Designing a minibinder against the potassium transporter TrkA

The target was the bacterial potassium transporter TrkA.

Target sequence: MRQIAVIGLGKFGVSVARELCEKGAQVIAIDKNKERVEDLKHCVSYAATLDAVDKDALKSVGIQDIDIAIVSIGDDIEANLLATLLLKKLGVRKIWSRAISPLQQEILKALEVDEIINLEEEMGKIVARSLVSTSITKHIPLSSGHSIAEIKIPQAFIGKSIREINPREKFNINIVAIKKKIPQIDELGERTFGELIEDVPSPNKPLEEEDILLVVGTDENIKRFSER

Starting binder: GDEEKKRRFKKFKKLFSKIFKVVKKYLKIFKDKKTQKALIKLWFKMILVLDDDPDDESKKEASKLIKKYAKILKDVPGAKELAKELFDVLFN

Predicted structure:
């Protein structure tokens, strides 16, 4: 059973702590605000009201024995950085730290924390991609400029099969699944639509206008494919 | 019991904030990533030296670090002013 400290119980920290508890982790939740701690006390294994920049207080809850600590003090960059430094000094095995600015992110990189969580920047990139693209509805970056993306079927491919499109050879991408709209009758007898995922798509079946393609490839190749 | 430890930590926390303010200022001024990384390393080493007790001896050790990095960064515009501001924080 993993022991995980969540330091900073704003909206993000509370969400992380609750999800970790539901997934069977032993959670130590820490905030200087007593009300935030009390709100979470019955969800987590242990909740402590303390100042995370107080080294002796951190020792008192056994922080040095934790498998992973996540520092999510979002409104006080100095406190976030000092807590991160103290965790490193205390020998915490893995440290994840939230960053809300590019400067904070560069400092955390130089401190060599195990993960940097930049919620606002990453979400902003996702939203911006969605707003400027009419064809790419979801985009999940992988490493080295590769991604998994959901794209609306390009008009040039409507009515064609995957074999006819030949995405591997012509575009250097893979179509790994298809999301299809399925007509359904609801409990009131009215027509509606469900969703079916073909995670082993037929190479010979014609693609339909409302199909959504799940593709893997480089960002450049996905863009080139999606613009057809 | 540990009133002296509490006083030392409060002194350290105040000093940390003052040092960080200077570091943050100069990380915005220095645009070169090599220089920024050197400043972050200086800051980290200074904090480690001062963490237990920001007394006269630990401040002398921190000042040696400032002098070392000022020499490494001697050709960087603003490095002299950085060193002066960090020195002022330690000894004011």
């Amino acid at each position: 059973m993993r022991q995980i400290a969540v330091i900073g119980l704003g909206k993000f920290g509370v969400s992380v702590a609750r999800e970790l508890c539901e997934k069977g982790a032993q959670v130590i939740a820490i905030d200087k605000n007593k009300e935030r701690v009390e709100d979470l006390k019955h969800c987590v294994s242990y909740a402590a009201t303390l100042d995370a920049v107080d080294k002796d207080a951190l020792k008192s809850v056994g922080i040095q024995d934790i498998d992973i600590a996540i520092v999510s003090i979002g409104d006080d960059i100095e406190a976030n950085l000092l807590a991160t430094l103290l965790l490193k000094k205390l020998g915490v095995r893995k440290i994840w730290s939230r960053a809300i600015s590019p400067l904070q992110q560069e400092i955390l990189k130089a401190l060599e924390v195990d993960e940097i969580i930049n919620l606002e920047e990453e979400m902003g990139k996702i939203v911006a991609r969605s707003l400027v693209s009419t064809s790419i509805t979801k985009h999940i970056p992988l490493s080295s400029g590769h991604s998994i993306a959901e794209i609306k079927i390009p008009q040039a491919f409507i009515g064609k099969s995957i074999r006819e499109i030949n995405p591997r050879e012509k575009f250097n991408i893979n179509i790994v699944a298809i999301k299809k709209k399925i007509p359904q009758i609801d409990e009131l007898g009215e027509r509606t639509f469900g969703e079916l995922i073909e995670d082993v798509p037929s190479p010979n079946k014609p693609l339909e206008e409302e199909d959504i393609l799940l593709v893997v490839g480089t960002d450049e190749n996905i863009k080139r494919f999606s613009e057809r | 019991g540990d009133e002296e430890k509490k006083r030392r930590f409060k002194k350290f926390k105040k000093l940390f904030s003052k040092i960080f303010k200077v570091v943050k200022k100069y990380l915005k001024i220095f645009k070169d990533k090599k220089t920024q990384k050197a400043l972050i390393k200086l800051w980290f080493k200074m904090i480690l030296v001062l963490d237990d007790d920001p007394d006269d001896e630990s401040k002398k050790e921190a000042s040696k670090l400032i002098k070392k990095y000022a020499k490494i960064l001697k050709d960087v515009p603003g490095a002299k002013e950085l060193a002066k501001e960090l020195f002022d924080v330690l000894f004011n």

All the structures and binding effects described here were computed, not measured.

We began with F12E, in the binder's first helix, where F12 rested against target L82. Following this substitution, predicted binding was essentially unaltered, and the starting design remained the running best. The glutamate found no steady partner, but binder I47 now reached L82, perhaps compensating.

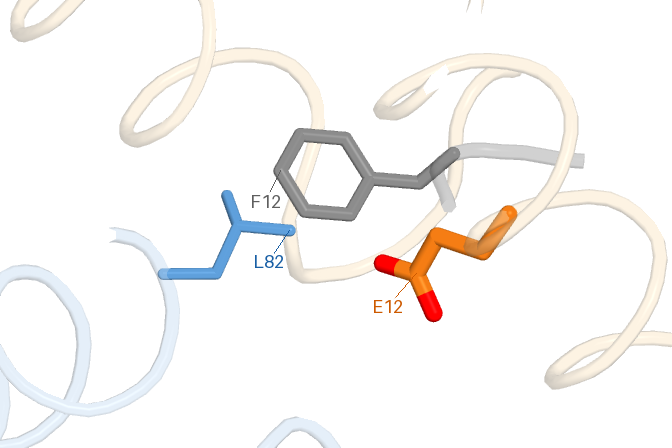
F12E beside target L82, with the old side chain gray, the new one orange and target residues blue. The close-ups each come from a single predicted structure, whose polar contacts are dashed; the description keeps to bonds found in a majority of the models.

Next came I40K and D51E, in the second helix. Binder I40 touched target I107 and A110, while binder D51 formed salt bridges with target K55 and K89. With both in place, the target was predicted to be engaged far worse than by the running best. No reliable binding arrangement emerged. A charge against a hydrophobic surface may have been costly, though the longer acid could also have contributed.

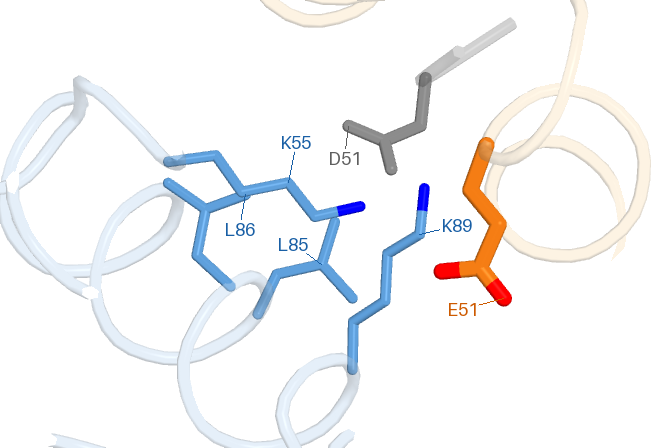
D51E with target K55, L85, L86 and K89.

We then paired F20M with I47V. Binder F20 lay against target E78, L81 and I107, and I47 against L85. This mutant behaved in the model as a severely compromised binder. It could not be placed confidently; trimming both hydrophobic side chains may have left the interface underfilled.

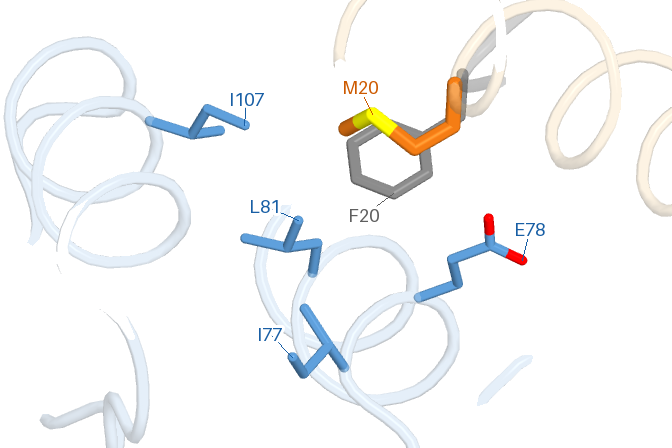
F20M with target I77, E78, L81 and I107.

L48F changed a second-helix leucine that only grazed target K89. Its predicted effect was neutral, and it was not kept. The ring lay against K89 and a backbone hydrogen bond formed, apparently to little benefit.

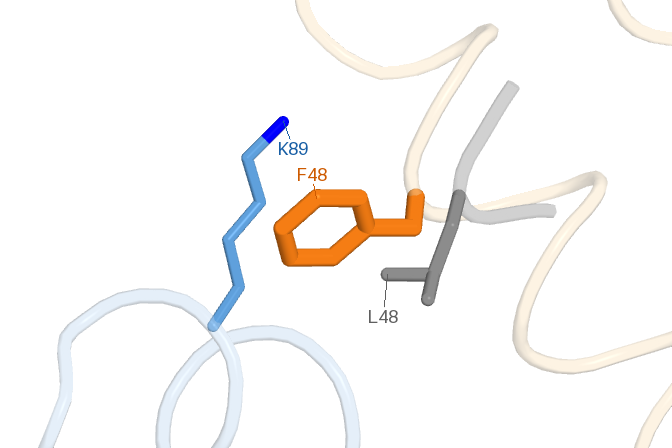
L48F beside target K89.

F20Q altered only the binder ring that met target E78, L81 and I107. Following this substitution, predicted binding was sharply reduced, and the complex had no convincing structure. Together with the methionine mutant, this suggested that the site needed a broad hydrophobic ring, which a flexible chain could not replace.

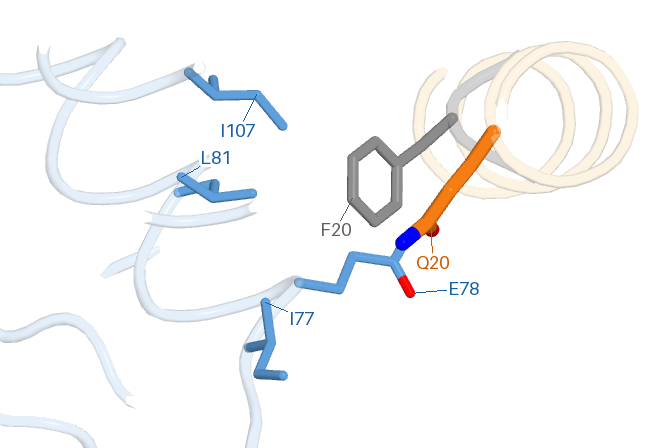
F20Q with target I77, E78, L81 and I107.

F16V and D51S changed the binder's first-helix contact with target L82 and its salt bridges to K55 and K89. With these in place, the modelled target was engaged about as well as by the running best, which stayed unchanged. Valine still reached L82, although binder F12 no longer did, and serine hydrogen-bonded to K89. Neighboring binder D52, which bridged to both lysines, may have made one acid dispensable.

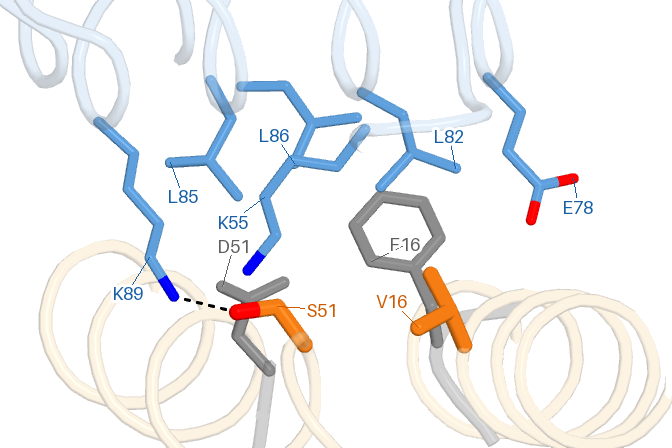
D51S and F16V with target K55, E78, L82, L85, L86 and K89.

K5R and F16Y both fell in the first helix, where K5 brushed target D56 and F16 touched L82. The mutant behaved as a greatly improved binder in the prediction and became the running best. R5 formed a salt bridge with target D54 and lay against D56. Y16 kept L82, leaned on E78 and hydrogen-bonded to its backbone. Either new polar anchor could have explained the gain.

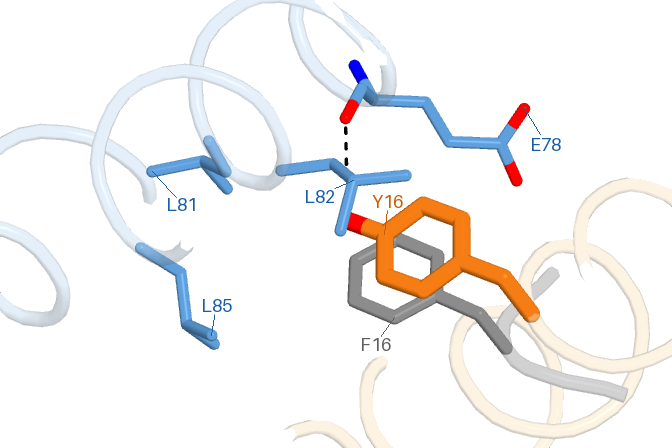
F16Y with target E78, L81, L82 and L85.

I47G removed the second-helix side chain resting on target L85. The computed verdict was strongly unfavorable. Glycine made a backbone hydrogen bond to target K89, but binder W43 lost L85 and Y16 lost E78. Glycine probably left a cavity and loosened the helix, consistent with the poor result for the earlier pair containing valine here.

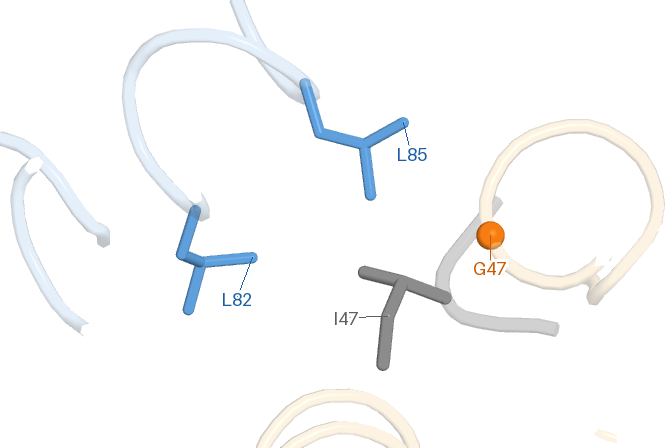
I47G with target L82 and L85.

R8L replaced a first-helix arginine with no steady target contact. Following this substitution, predicted binding was reduced. Leucine found no partner either, and small contact shifts elsewhere offered no clear explanation.

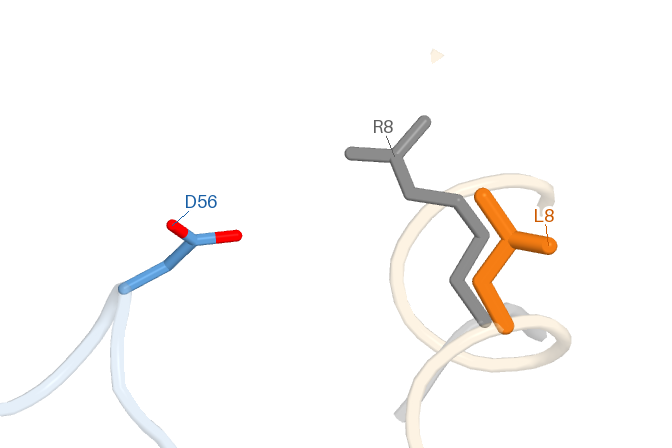
R8L near target D56.

We next combined F9Y and W43V. Binder F9 sat on the target's loop residues D51, V53 and D54, while W43 spanned target L85, I107 and L111. With these in place, the target was predicted to be engaged far worse than by the running best. Tyrosine kept V53 and D54 and hydrogen-bonded to target D51, but valine made no steady contact. Losing the large tryptophan surface seemed the likelier cause, though neither substitution was tested alone.

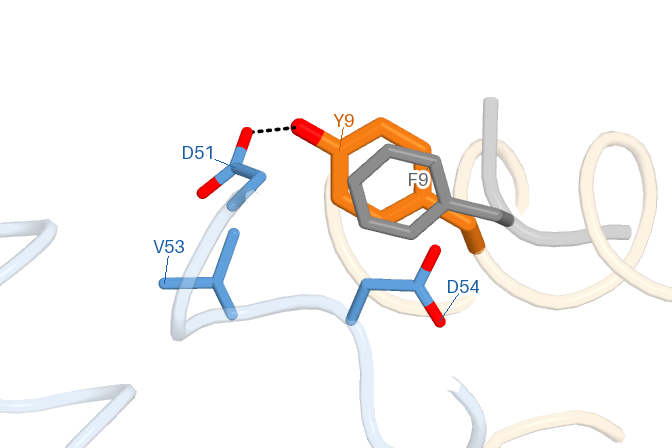
F9Y with target D51, V53 and D54.

Y16F came with A62M. Binder Y16 touched target E78 and L82 and bonded to the E78 backbone; A62, in the third helix, had no steady target contact. This mutant behaved as a much weaker binder in the model. Phenylalanine kept the packing but lost the hydrogen bond, and methionine stayed off the interface. The hydroxyl probably mattered, although the bulkier M62 might have disturbed the binder's fold.

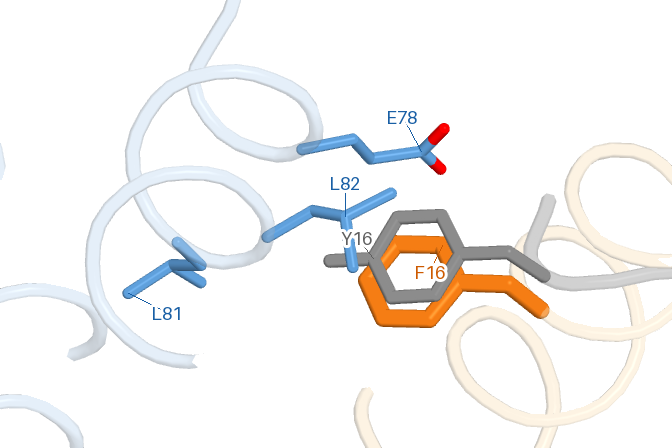
Y16F with target E78, L81 and L82.

Then came K13A and L48I. Binder K13 formed a salt bridge with target D51 and touched V53, while L48 now met target L85 and K89. The pair's predicted effect was strongly unfavorable, and no dependable complex emerged. Removing the charge pair, adding a beta-branched residue to the helix, or both could have been responsible.

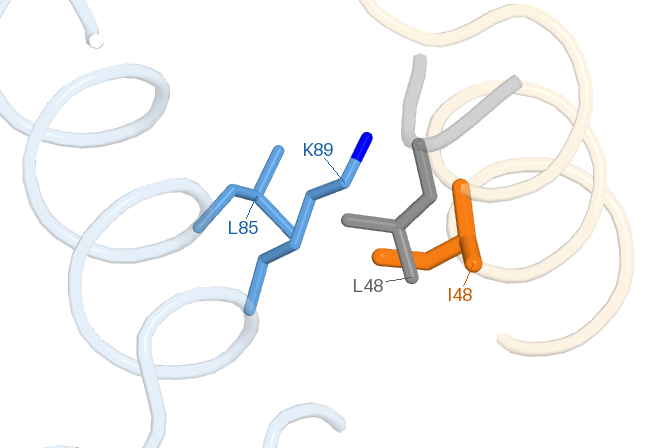
L48I with target L85 and K89.

S17G removed a first-helix hydroxyl that hydrogen-bonded to target E78. Following this substitution, predicted binding was about the same, and serine stayed. Glycine hardly reached E78, suggesting that this hydrogen bond contributed little.

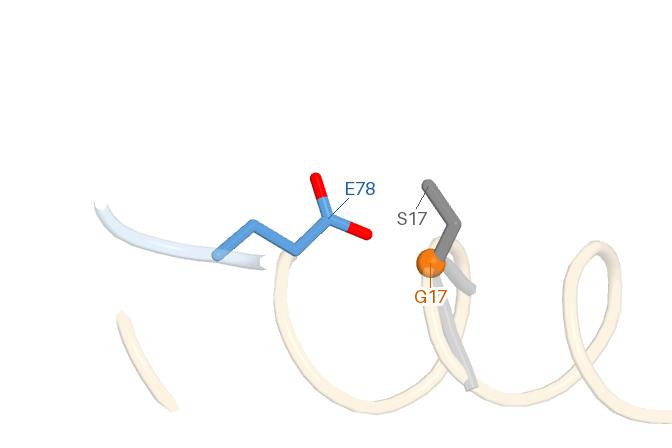
S17G beside target E78.

F12Y added a hydroxyl to the binder ring resting on target L82. With it in place, the modelled target was engaged far worse than by the running best. Tyrosine made no steady contact, binder Y16 lost its hold on target E78, and W43 shifted from target I107 toward L81. Since glutamate had been tolerated in the starting design, lost L82 packing alone seemed insufficient; the larger ring may have displaced Y16.

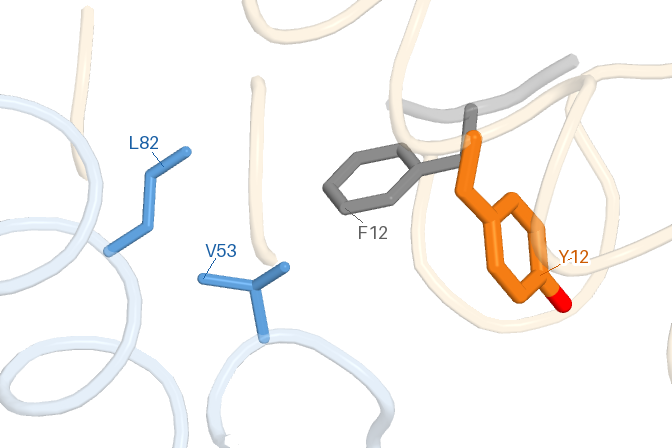
F12Y with target V53 and L82.

Q36R changed a second-helix glutamine that had no steady target partner. The mutant behaved as an improved binder in the prediction and became the running best. Arginine formed a salt bridge with target E106, and binder I40 also settled against that glutamate. The long, positive side chain probably extended the interface to a previously unused charge.

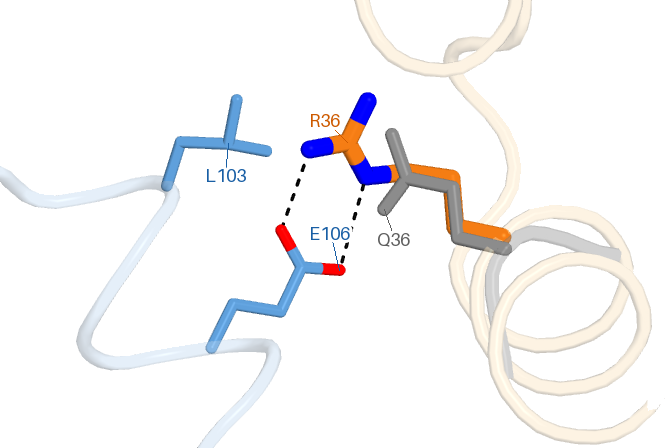
Q36R with target L103 and E106.

K37A and F44I also lay in the second helix. Binder K37 had no steady target contact, whereas F44 touched target L85, I107, A110 and L111. The computed verdict was favorable, and both were kept. Alanine remained off the interface, isoleucine retained only A110 and L111, and binder D52 regained a salt bridge to target K89. A snugger fit or a steadier helix might have helped, but the contacts did not settle which substitution mattered.

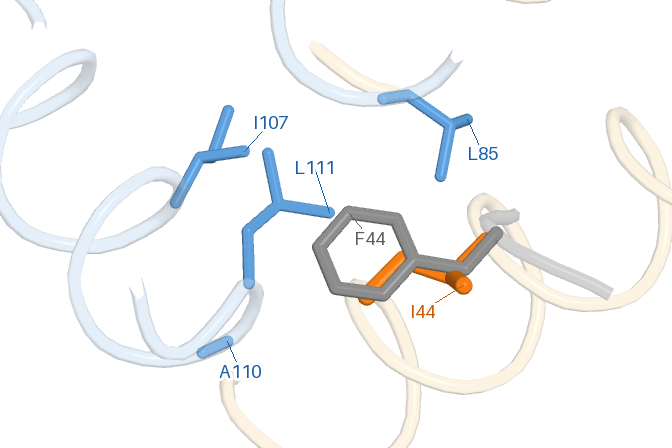
F44I with target L85, I107, A110 and L111.

That mutant was the best overall, carrying K5R, F16Y, Q36R, K37A and F44I. It was predicted to bind far better than the starting design, with a confidently modelled interface.

Final binder: GDEERKRRFKKFKKLYSKIFKVVKKYLKIFKDKKTRAALIKLWIKMILVLDDDPDDESKKEASKLIKKYAKILKDVPGAKELAKELFDVLFN

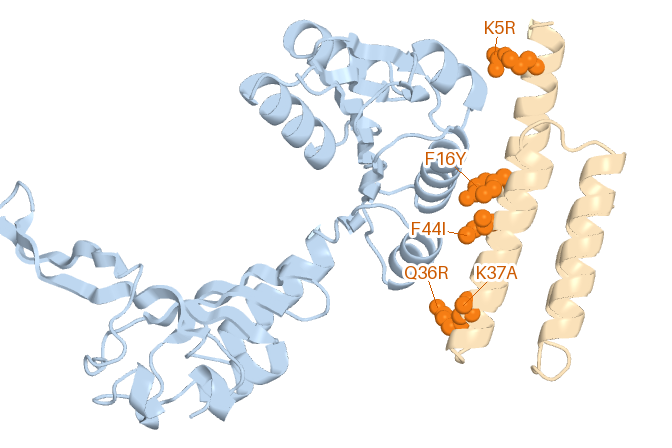
The whole final complex, with the target pale blue, the binder pale orange and side chains that differ from the start as orange spheres.

Overall, the predictions favored a hydrophobic core flanked by complementary charges. Binder F20 covered target L81, I47 and W43 covered L85, and L27, I40 and I44 met the patch formed by target L103, I107, A110 and L111. Large rings were favored at binder positions 20 and 43, while isoleucine sufficed at 44. Tyrosine at 16 appeared to suit the target's E78 backbone, and F9 covered the target loop around V53.

Around that core, the predictions favored positive binder residues at 5, 13 and 36, facing target D54 and D56, D51, and E106 respectively. Binder D51 and D52 faced target K55 and K89, although serine was tolerated at 51 alongside F16V. They disfavored glutamine at 20, glycine at 47, tyrosine at 12 and leucine at 8 and, less certainly because those substitutions came in pairs, lysine at 40 and small residues at 13 or 43.